The target, an NYN domain-containing protein from Corynebacterium (possibly one domain of it): MYTSRNQHFLDIENLCGTPDLYPEILTSTFHDYVHVTQAAPHDQFTVSTSHHNYTVAAFALRDIRSVHLLPPRSGPDGADMALIDGIAASRLNKNVDQICIGSGDHIFAFALTRLNNLGFHTTAVSRPEACSLHITRAASRVLYLPDRTTTHITYAQEIA
The starting design, a minibinder of 80 residues: MIEITDELLAFVRRVVKNSAQLSDEELDAIDWDEFRDGPAEESVNADGSRTLRKEVDAPNGITYTIDIMEGGYIAVERKR

Predicted structure:
């Protein structure tokens, strides 16, 4: 009997919505990501950054054992390409692994489509304002982070 | 219990429009009063948080499952 798990591939700069990371935005974004995906203790995280964000990311994520921070990659789309290569290099097993890609960037749509064709269930996670149509077409499921510019979300708890 | 406020409904409409690639006319053809007031499946996640599951029959012939989670998180999945 196999225990299923999520394999998460995070374009953390895209999820945070800023090209220049600081610890608080990264920590808050990672917390929202874990919540919306209902990430389990045995889930694995692969994270990419550009070169100038690597040290901040390493610091912010230092106490999370299940996080693999990829070597940084310079240049246009360097972090994206590092993550795409990381997905391709991963030894994924469709009987155990379910795949989550943390990005709304259209560059990941091909990876999602390929994974679906191989029989994986795929999930994309995105900021609501930044999810490309290519991602919505390619992923089996899309999860949205809360809008960081709004703080007024009403729960039914006000009835109790 | 998760209340579907006008703000949350507006967010759901935007997400459904994008996910199903609907025109405004097609989006407005959906019975949003039934979505808000109609049946839902409520569940408790492993971490104790709650999820309200609803369905939307879109004009493109696809039914979408909409999960509304505590904290204002939304998931959309094609049922078919």
């Amino acid at each position: 009997m196999y225990t299923s798990r999520n394999q998460h591939f995070l374009d953390i700069e895209n999820l945070c919505g800023t090209p220049d990371l600081y610890p608080e935005i990264l920590t808050s974004t990672f917390h929202d990501y874990v919540h919306v995906t209902q990430a389990a203790p045995h889930d694995q995280f692969t994270v990419s950054t550009s070169h100038h964000n690597y040290t901040v990311a390493a610091f912010a994520l230092r106490d999370i054992r299940s996080v693999h921070l990829l070597p940084p990659r310079s240049g246009p789309d360097g972090a994206d390409m590092a993550l795409i290569d990381g997905i391709a290099a991963s030894r994924l097993n469709k009987n155990v692994d379910q795949i989550c890609i943390g990005s709304g960037d259209h560059i990941f749509a091909f990876a999602l489509t390929r994974l679906n064709n191989l029989g994986f269930h795929t999930t994309a996670v995105s900021r609501p304002e930044a999810c490309s149509l290519h991602i919505t077409r390619a992923a089996s499921r899309v999860l949205y982070l809360p809008d960081r510019t709004t703080t007024h979300i009403t729960y039914a708890q006000e009835i109790a | 219990m998760i209340e579907i406020t006008d703000e949350l409904l507006a967010f759901v409409r935007r997400v459904v429009k994008n996910s199903a690639q609907l025109s405004d006319e097609e989006l407005d053809a959906i019975d949003w009063d039934e979505f808000r007031d109609g049946p839902a499946e409520e569940s408790v996640n492993a971490d104790g948080s709650r999820t309200l599951r609803k369905e939307v029959d879109a004009p493109n012939g696809i039914t979408y499952t909409i999960d509304i989670m505590e904290g204002g998180y939304i998931a959309v999945e094609r049922k078919r």

The binder meets the target on a surface built from several pieces. Target helices supply Asp32, His35 and Val36 in one area, and Pro128, Glu129, Leu133, Thr136 and Arg137 in another. Between them runs a target strand, Arg141 to Tyr144, which continues into a loop with Leu145 and Pro146. So the site offers greasy patches, an exposed strand edge and charged groups, all close together.

The starting design answers with two main elements. Its first helix sets Phe11 against the target's Pro128 and Val15 against Tyr144. Its last strand lies along the target strand, with the backbones of Ile74 and Val76 hydrogen-bonded to those of Tyr144 and Val142, while Tyr73 reaches Asp32, His35, Val36 and Pro146.

Structures and outcomes alike are computed, not measured: each effect comes from comparing the interface scores that a structure prediction model gives to two designs. Each variant below is compared with the baseline, meaning the best design so far, which at first is the starting design.

What do three mutations do together: alanine 46 to serine, serine 49 to lysine, and glutamate 77 to asparagine? The variant is predicted to impair binding severely, so the baseline stays. In the baseline, Glu77 on the last strand lies against the target's Arg141, while Ala46 and Ser49 only graze His35 and Gln38. The variant has no reliably modelled interface, so its contacts can't be read. Losing a negative charge beside an arginine may contribute, but the three mutations can't be separated here.

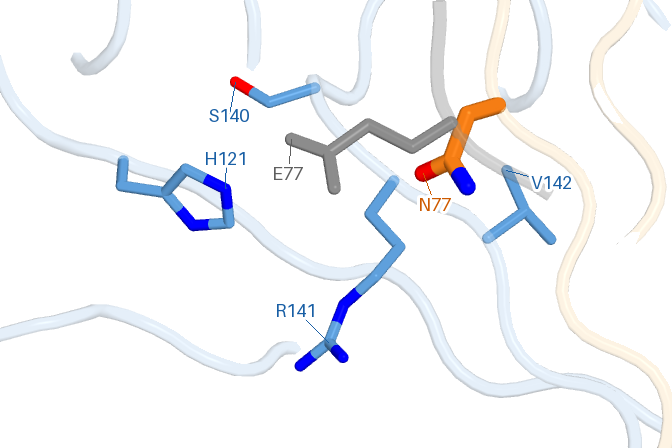
Glutamate 77 to asparagine, with the old side chain in gray, the new one in orange, and the target's His121, Ser140, Arg141 and Val142 in blue. Only one of the repeated predictions is pictured each time, with dashes for its possible hydrogen bonds; a bond that most other predictions lack is treated as absent in the text.

Near the end of the first helix, what does asparagine 18 to glutamine do? It is predicted to improve binding by a large margin, and it is carried forward into the new baseline. Asn18 has only a marginal contact with the target's Leu133. Gln18 lies against Pro128, and its side chain hydrogen-bonds to the backbone of Pro128 and Cys131. The likely reason is length: glutamine has the same amide group on a longer chain. In the same model, Glu77 also forms a salt bridge with Arg141.

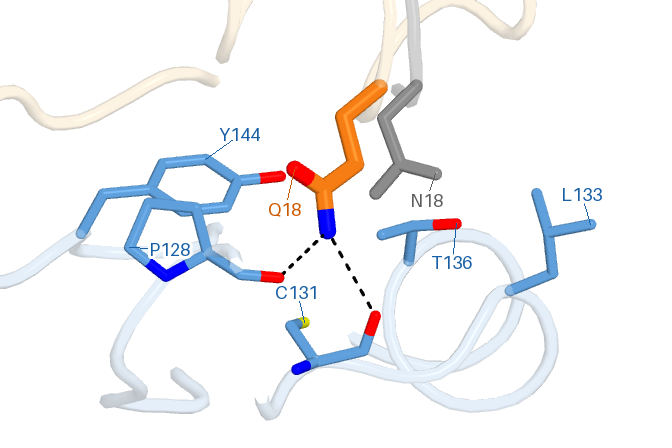
Asparagine 18 to glutamine, near the target's Pro128, Cys131, Leu133, Thr136 and Tyr144.

Valine 76 sits on the last strand, beside the target strand. What if it is trimmed, valine 76 to alanine? The mutation is predicted to be very harmful, and the baseline is unchanged. The backbone pairing with the target's Val142 survives, but the side chain's contact with Tyr144 does not. Alanine is probably too small to cover that ring. The helix is affected as well: Val15 and Gln18 both lose their contacts with Pro128.

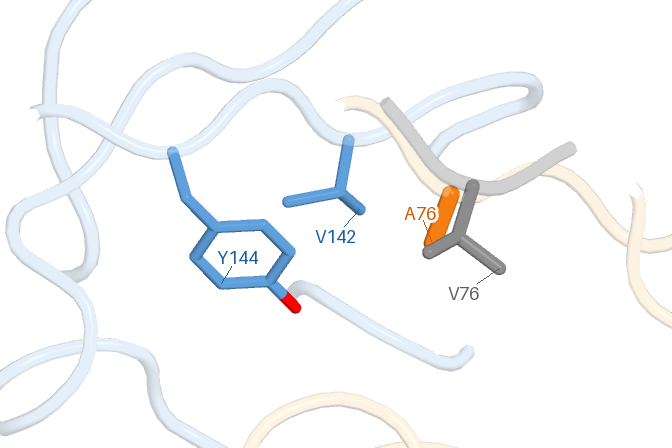
Valine 76 to alanine, near the target's Val142 and Tyr144.

What does one added hydroxyl do on the first helix, phenylalanine 11 to tyrosine? It is predicted to impair binding badly, so Phe11 stays. Phe11 rests against the target's Pro128 and Pro146. Tyr11 keeps both contacts, adds Asp147, and hydrogen-bonds to the backbone of Leu145. On paper that is a richer set of contacts, and it does not explain the result.

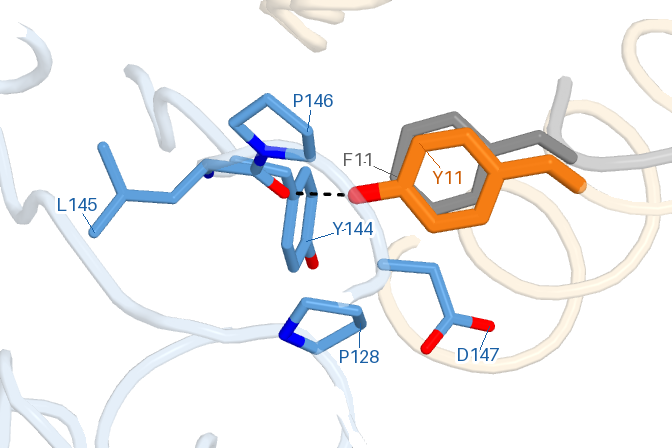
Phenylalanine 11 to tyrosine, near the target's Pro128, Tyr144, Leu145, Pro146 and Asp147.

Now take three mutations at once: serine 19 to alanine, glutamine 21 to glutamate, and aspartate 47 to leucine. How does the variant fare? It is predicted to be far worse than the baseline, which is kept. Ser19 gives up its hydrogen bond to the target's Tyr144, and Asp47 gives up its hydrogen bond to His35 for greasy contact with His35 and Gln38. Glu21, by contrast, gains a salt bridge with Arg137. The loss of two polar links may outweigh that gain, though the variant doesn't show which mutation matters most.

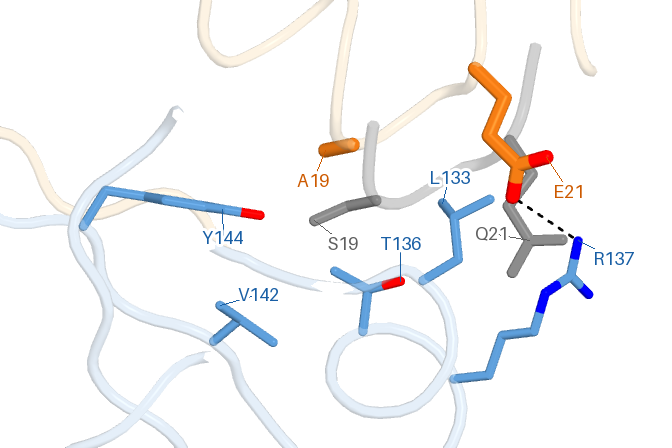
Glutamine 21 to glutamate and serine 19 to alanine, near the target's Leu133, Thr136, Arg137, Val142 and Tyr144.

What about valine 15 to tyrosine, aspartate 47 to serine, and aspartate 67 to glutamine? Together they are predicted to be severely harmful, and none is kept. In the baseline, Val15 fits against the target's Pro128 and Tyr144, Asp47 hydrogen-bonds to His35, and Asp67 forms a salt bridge with Arg141. The variant's interface isn't modelled with confidence, so there are no new contacts to compare. The set adds bulk on the helix and removes two negative charges; either could be at fault.

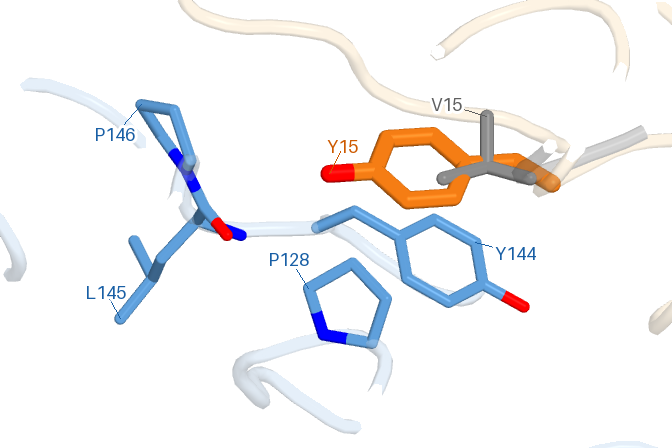
Valine 15 to tyrosine, with the variant laid onto the earlier design's pose, near the target's Pro128, Tyr144, Leu145 and Pro146.

Position 77 can also be tested alone. What does glutamate 77 to serine do? It is predicted to be highly harmful, and the baseline keeps its glutamate. Glu77 hydrogen-bonds to the target's His121 and forms a salt bridge with Arg141. Ser77 is short and neutral, and merely brushes Arg141. Losing the charge is the simplest explanation. Asp67's salt bridge with Arg141 disappears too, along with the contacts of Val15 and Gln18 with Pro128.

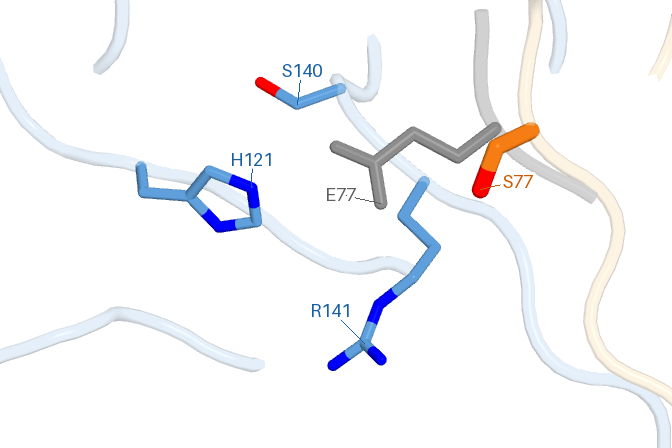
Glutamate 77 to serine, near the target's His121, Ser140 and Arg141.

Would a slightly larger neutral side chain behave differently at the same place, glutamate 77 to threonine? This mutation is also predicted to impair binding greatly, so Glu77 remains. Thr77 touches the target's Ser140 and Arg141 only lightly, without the salt bridge or the hydrogen bond to His121. The extra methyl group is no substitute for a charge, which fits the serine result.

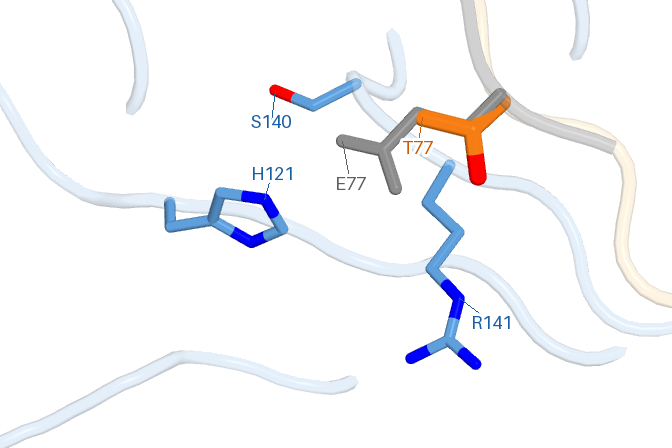
Glutamate 77 to threonine, near the target's His121, Ser140 and Arg141.

Next, a set spread over the interface: phenylalanine 11 to alanine, glutamate 70 to asparagine, and valine 76 to alanine. What is the outcome? The variant is predicted to be far worse, and the baseline stands. Phe11 and Val76 supply greasy contact with the target's Pro128, Pro146 and Tyr144, while the backbone of Glu70 hydrogen-bonds to His35. The variant's pose is too uncertain to interpret. Two large side chains shrink to alanine, and valine 76 to alanine is predicted to be harmful by itself, but the shares of the other two stay unknown.

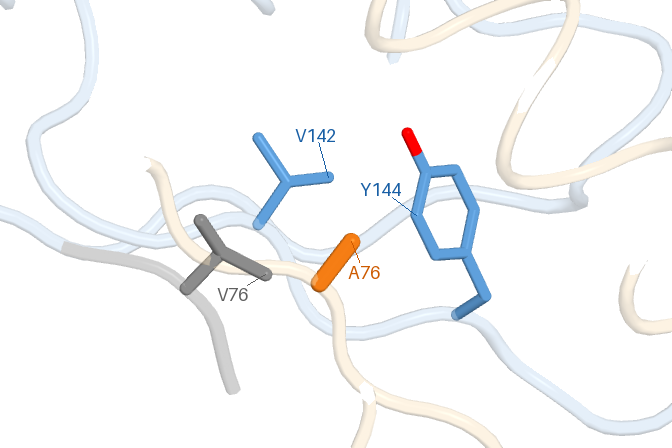
Valine 76 to alanine, near the target's Val142 and Tyr144.

Does position 11 accept a greasy side chain without a ring, phenylalanine 11 to isoleucine? The mutation is predicted to be strongly harmful, and Phe11 is retained. Ile11 still meets the target's Pro128 but no longer reaches Pro146. Its smaller, non-aromatic side chain probably fills the space less well. Val15 and Gln18 also lose their contacts with Pro128, while small gains by Met69 and Ile74 don't make up for it.

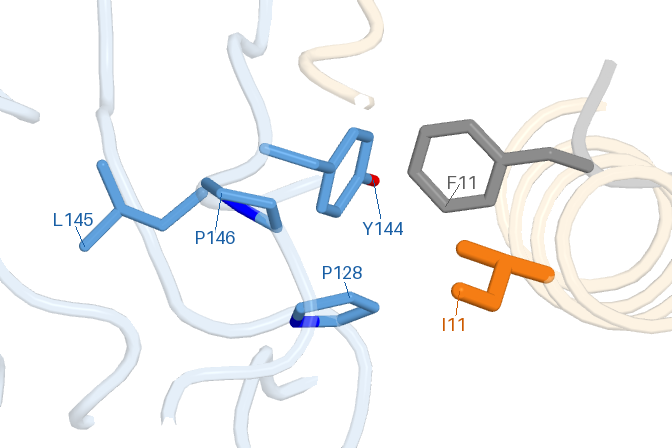
Phenylalanine 11 to isoleucine, near the target's Pro128, Tyr144, Leu145 and Pro146.

On the last strand, what does alanine 75 to glycine do? It is predicted to be harmless, with binding about the same, and the baseline is left as it is. Ala75 lies against the target's Leu143, and Gly75 makes only faint contact with Val142 and Leu143. Since just one methyl group is removed, a small effect is reasonable. The salt bridge between Glu77 and Arg141 is missing from this model, however, and the contacts don't explain why that costs nothing.

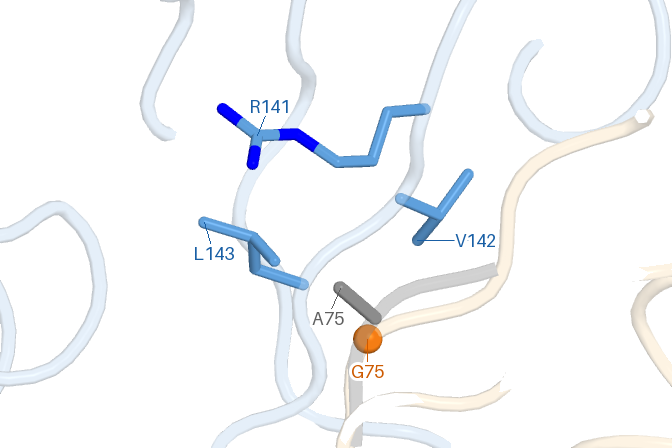
Alanine 75 to glycine, near the target's Arg141, Val142 and Leu143.

What if phenylalanine 11 to tyrosine and valine 76 to alanine come together with arginine 14 to lysine? The variant is predicted to impair binding, and the baseline stays. Tyr11 again hydrogen-bonds to the backbone of the target's Leu145, Ala76 again loses Tyr144, and Lys14 keeps Pro128 but not the salt bridge that Arg14 makes with Glu129. Oddly, the predicted loss is smaller than for either of the first two mutations alone. The contacts don't account for that, and the effect of Lys14 can't be isolated.

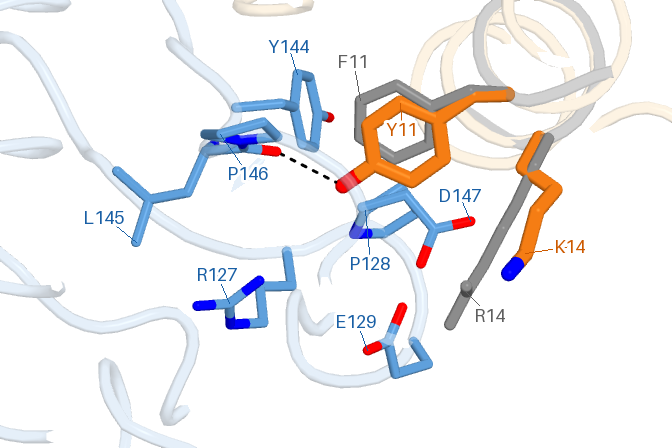
Phenylalanine 11 to tyrosine and arginine 14 to lysine, with the old binder laid onto the new pose, near the target's Arg127, Pro128, Glu129, Tyr144, Leu145, Pro146 and Asp147.

Back at the end of the helix, what does glutamine 18 to tyrosine do? It is predicted to be severely harmful, so Gln18 is kept. Gln18's side chain hydrogen-bonds to the backbone of the target's Pro128 and Cys131. Tyr18 has neither bond and meets Pro128 only at the margin. A bulky ring probably can't settle where the slim amide does.

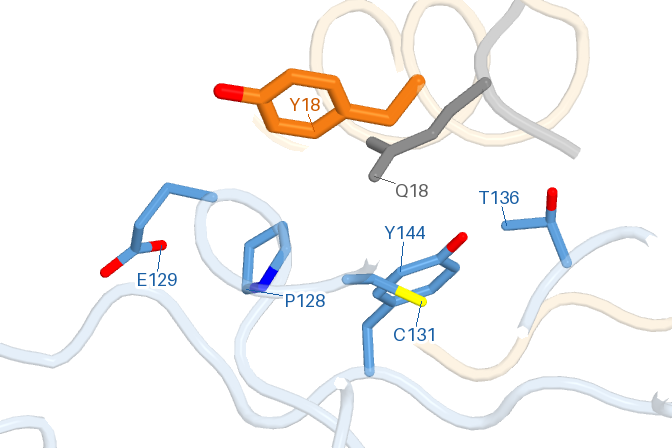
Glutamine 18 to tyrosine, near the target's Pro128, Glu129, Cys131, Thr136 and Tyr144.

Consider three mild mutations on neighbouring strands: methionine 69 to isoleucine, tyrosine 73 to phenylalanine, and isoleucine 74 to valine. What do they do together? The variant is predicted to improve binding, and all three are carried forward in a new baseline. Phe73 gives up a hydrogen bond to the target's Asp32 but keeps every greasy contact, from His35 and Val36 to Leu145 and Pro146. Val74 preserves the backbone pairing with Tyr144, and Ile69 touches its surroundings lightly. A less polar side chain may suit this pocket, but the gain belongs to the set, not to any one mutation.

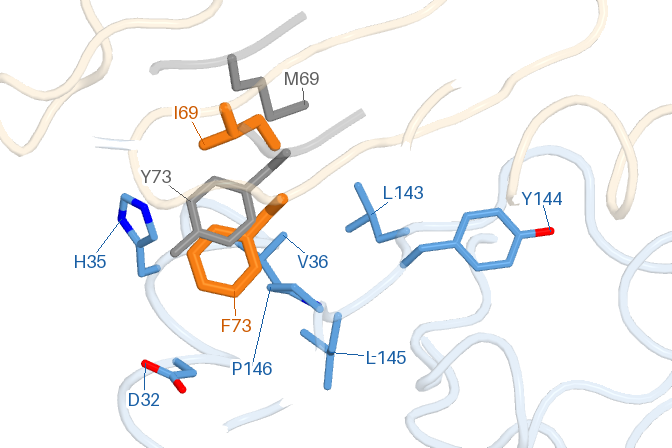
Tyrosine 73 to phenylalanine and methionine 69 to isoleucine, near the target's Asp32, His35, Val36, Leu143, Tyr144, Leu145 and Pro146.

What does methionine 1 to proline do, at the very start of the chain? It is predicted to be harmless: binding is about the same, and the baseline doesn't change. Neither residue has a steady contact with the target, so there is little for the mutation to disturb.

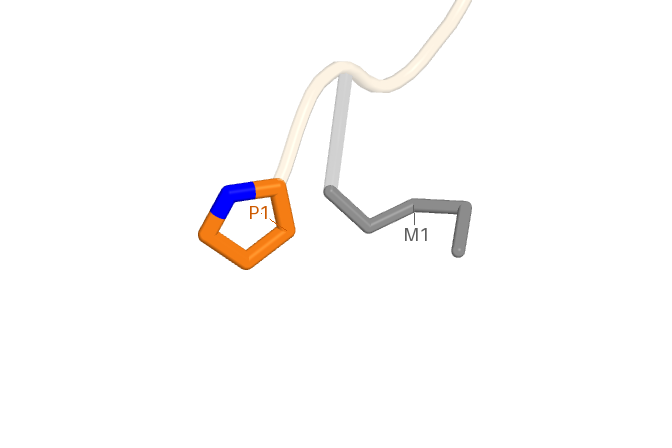
Methionine 1 to proline, where no target residue is close enough to be drawn.

How does a combination of phenylalanine 11 to isoleucine, aspartate 67 to glutamate, and alanine 75 to serine turn out? It is predicted to be far worse than the baseline, which is kept. Phe11 now touches the target's Tyr144 as well as Pro128 and Pro146, Asp67 pairs with Arg141, and Ala75 lies by Arg141 and Leu143. No trustworthy interface is modelled for the variant. Isoleucine 11 is predicted to be harmful alone, so it is a plausible contributor; the other two remain unresolved.

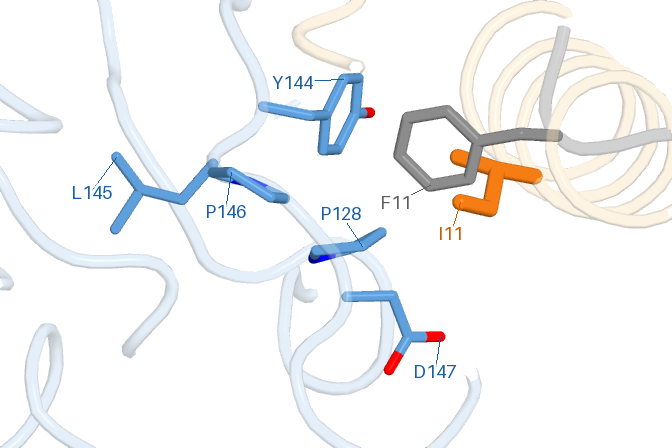
Phenylalanine 11 to isoleucine, near the target's Pro128, Tyr144, Leu145, Pro146 and Asp147.

What happens with isoleucine 2 to tyrosine, glutamate 3 to lysine, and phenylalanine 73 to asparagine? The variant is predicted to impair binding, and it is set aside. Near the start of the chain there are gains: Lys3 pairs through its backbone with the target's Ala156, and Tyr2 comes close to it. But Phe73 touches five target residues, and Asn73 keeps only Val36. Replacing a large aromatic ring with a small polar group is the likeliest cost, though the three were changed together.

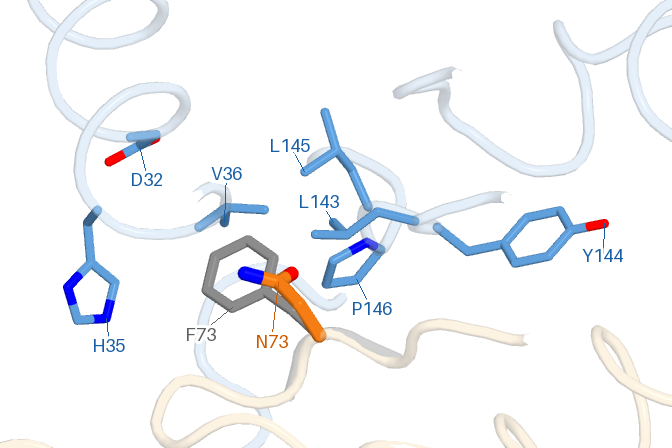
Phenylalanine 73 to asparagine, near the target's Asp32, His35, Val36, Leu143, Tyr144, Leu145 and Pro146.

What about glutamine 18 to tyrosine, asparagine 45 to serine, and alanine 75 to tryptophan, all at once? They are predicted to be very harmful together, and the baseline stays. It has Gln18 bonded to the backbone of the target's Pro128 and Cys131, Asn45 against Gln38, and the small Ala75 beside Arg141 and Leu143. The variant's interface can't be modelled reliably. Two of the mutations add a large ring, so crowding is a fair guess, but no single cause can be named.

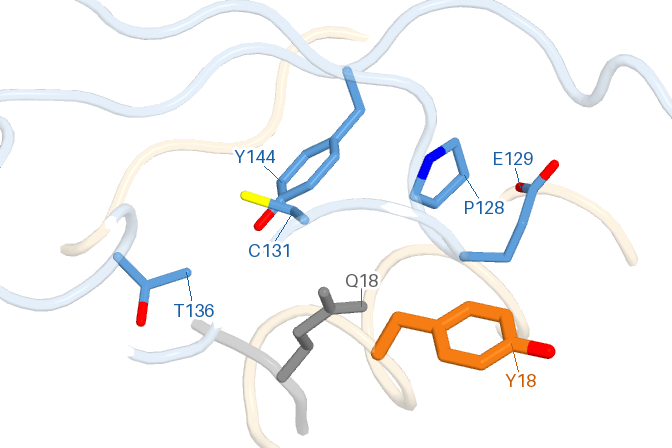
Glutamine 18 to tyrosine, near the target's Pro128, Glu129, Cys131, Thr136 and Tyr144.

Does glutamine 18 to tyrosine fare any differently alone on the current baseline? It is predicted to impair binding, less drastically than on the earlier baseline, and Gln18 stays. This time Tyr18 hydrogen-bonds to the backbone of the target's Cys131 and Leu133 and lies against Cys131, Ser132, Leu133 and Thr136. Yet it loses Pro128, and Arg14 loses its salt bridge with Glu129. The ring's bulk may again be the problem, despite the new contacts.

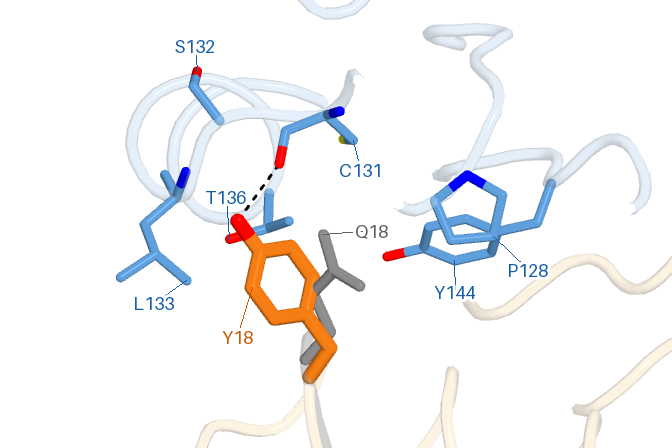
Glutamine 18 to tyrosine, near the target's Pro128, Cys131, Ser132, Leu133, Thr136 and Tyr144.

The best design overall is therefore the current baseline: the starting design with glutamine 18, isoleucine 69, phenylalanine 73 and valine 74. It is predicted to bind far better than the start, with a confidently modelled interface: MIEITDELLAFVRRVVKQSAQLSDEELDAIDWDEFRDGPAEESVNADGSRTLRKEVDAPNGITYTIDIIEGGFVAVERKR

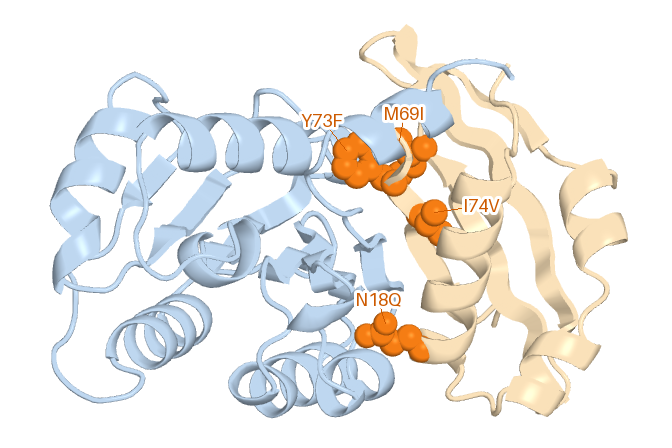
The whole final complex, with the target in pale blue, the binder in pale orange, and the side chains that differ from the start as orange spheres.

What, then, does this target want from a binder? The predictions favor a helix that covers Pro128 and a strand that pairs with the target strand from Arg141 to Tyr144. On the helix, position 11 wants phenylalanine: isoleucine and tyrosine are each predicted to be very harmful alone, even though tyrosine gains contacts. Position 18 wants a slim polar side chain long enough to reach the backbone of Pro128 and Cys131. Glutamine does this, asparagine falls short, and tyrosine loses Pro128.

On the strand, position 76 wants valine, because alanine uncovers Tyr144. Position 77 wants glutamate facing Arg141, and neutral serine or threonine should be avoided. Position 73 appears to want a large aromatic ring in the greasy pocket around Val36 and Pro146. Phenylalanine came in with a helpful set and asparagine with a harmful one, so that lesson is less certain. Position 75 tolerates glycine, while serine and tryptophan were seen only in harmful combinations.

Some advice has to stay tentative. Keeping valine 15, serine 19, and the aspartates at 47 and 67 is prudent, since they contact the target and their replacements appear only in harmful sets, but none was tested alone. The very start of the chain is freer, at least at position 1. The last caution is general: more contacts did not always mean a better prediction, so a new hydrogen bond is worth little if it disturbs a fit that already works.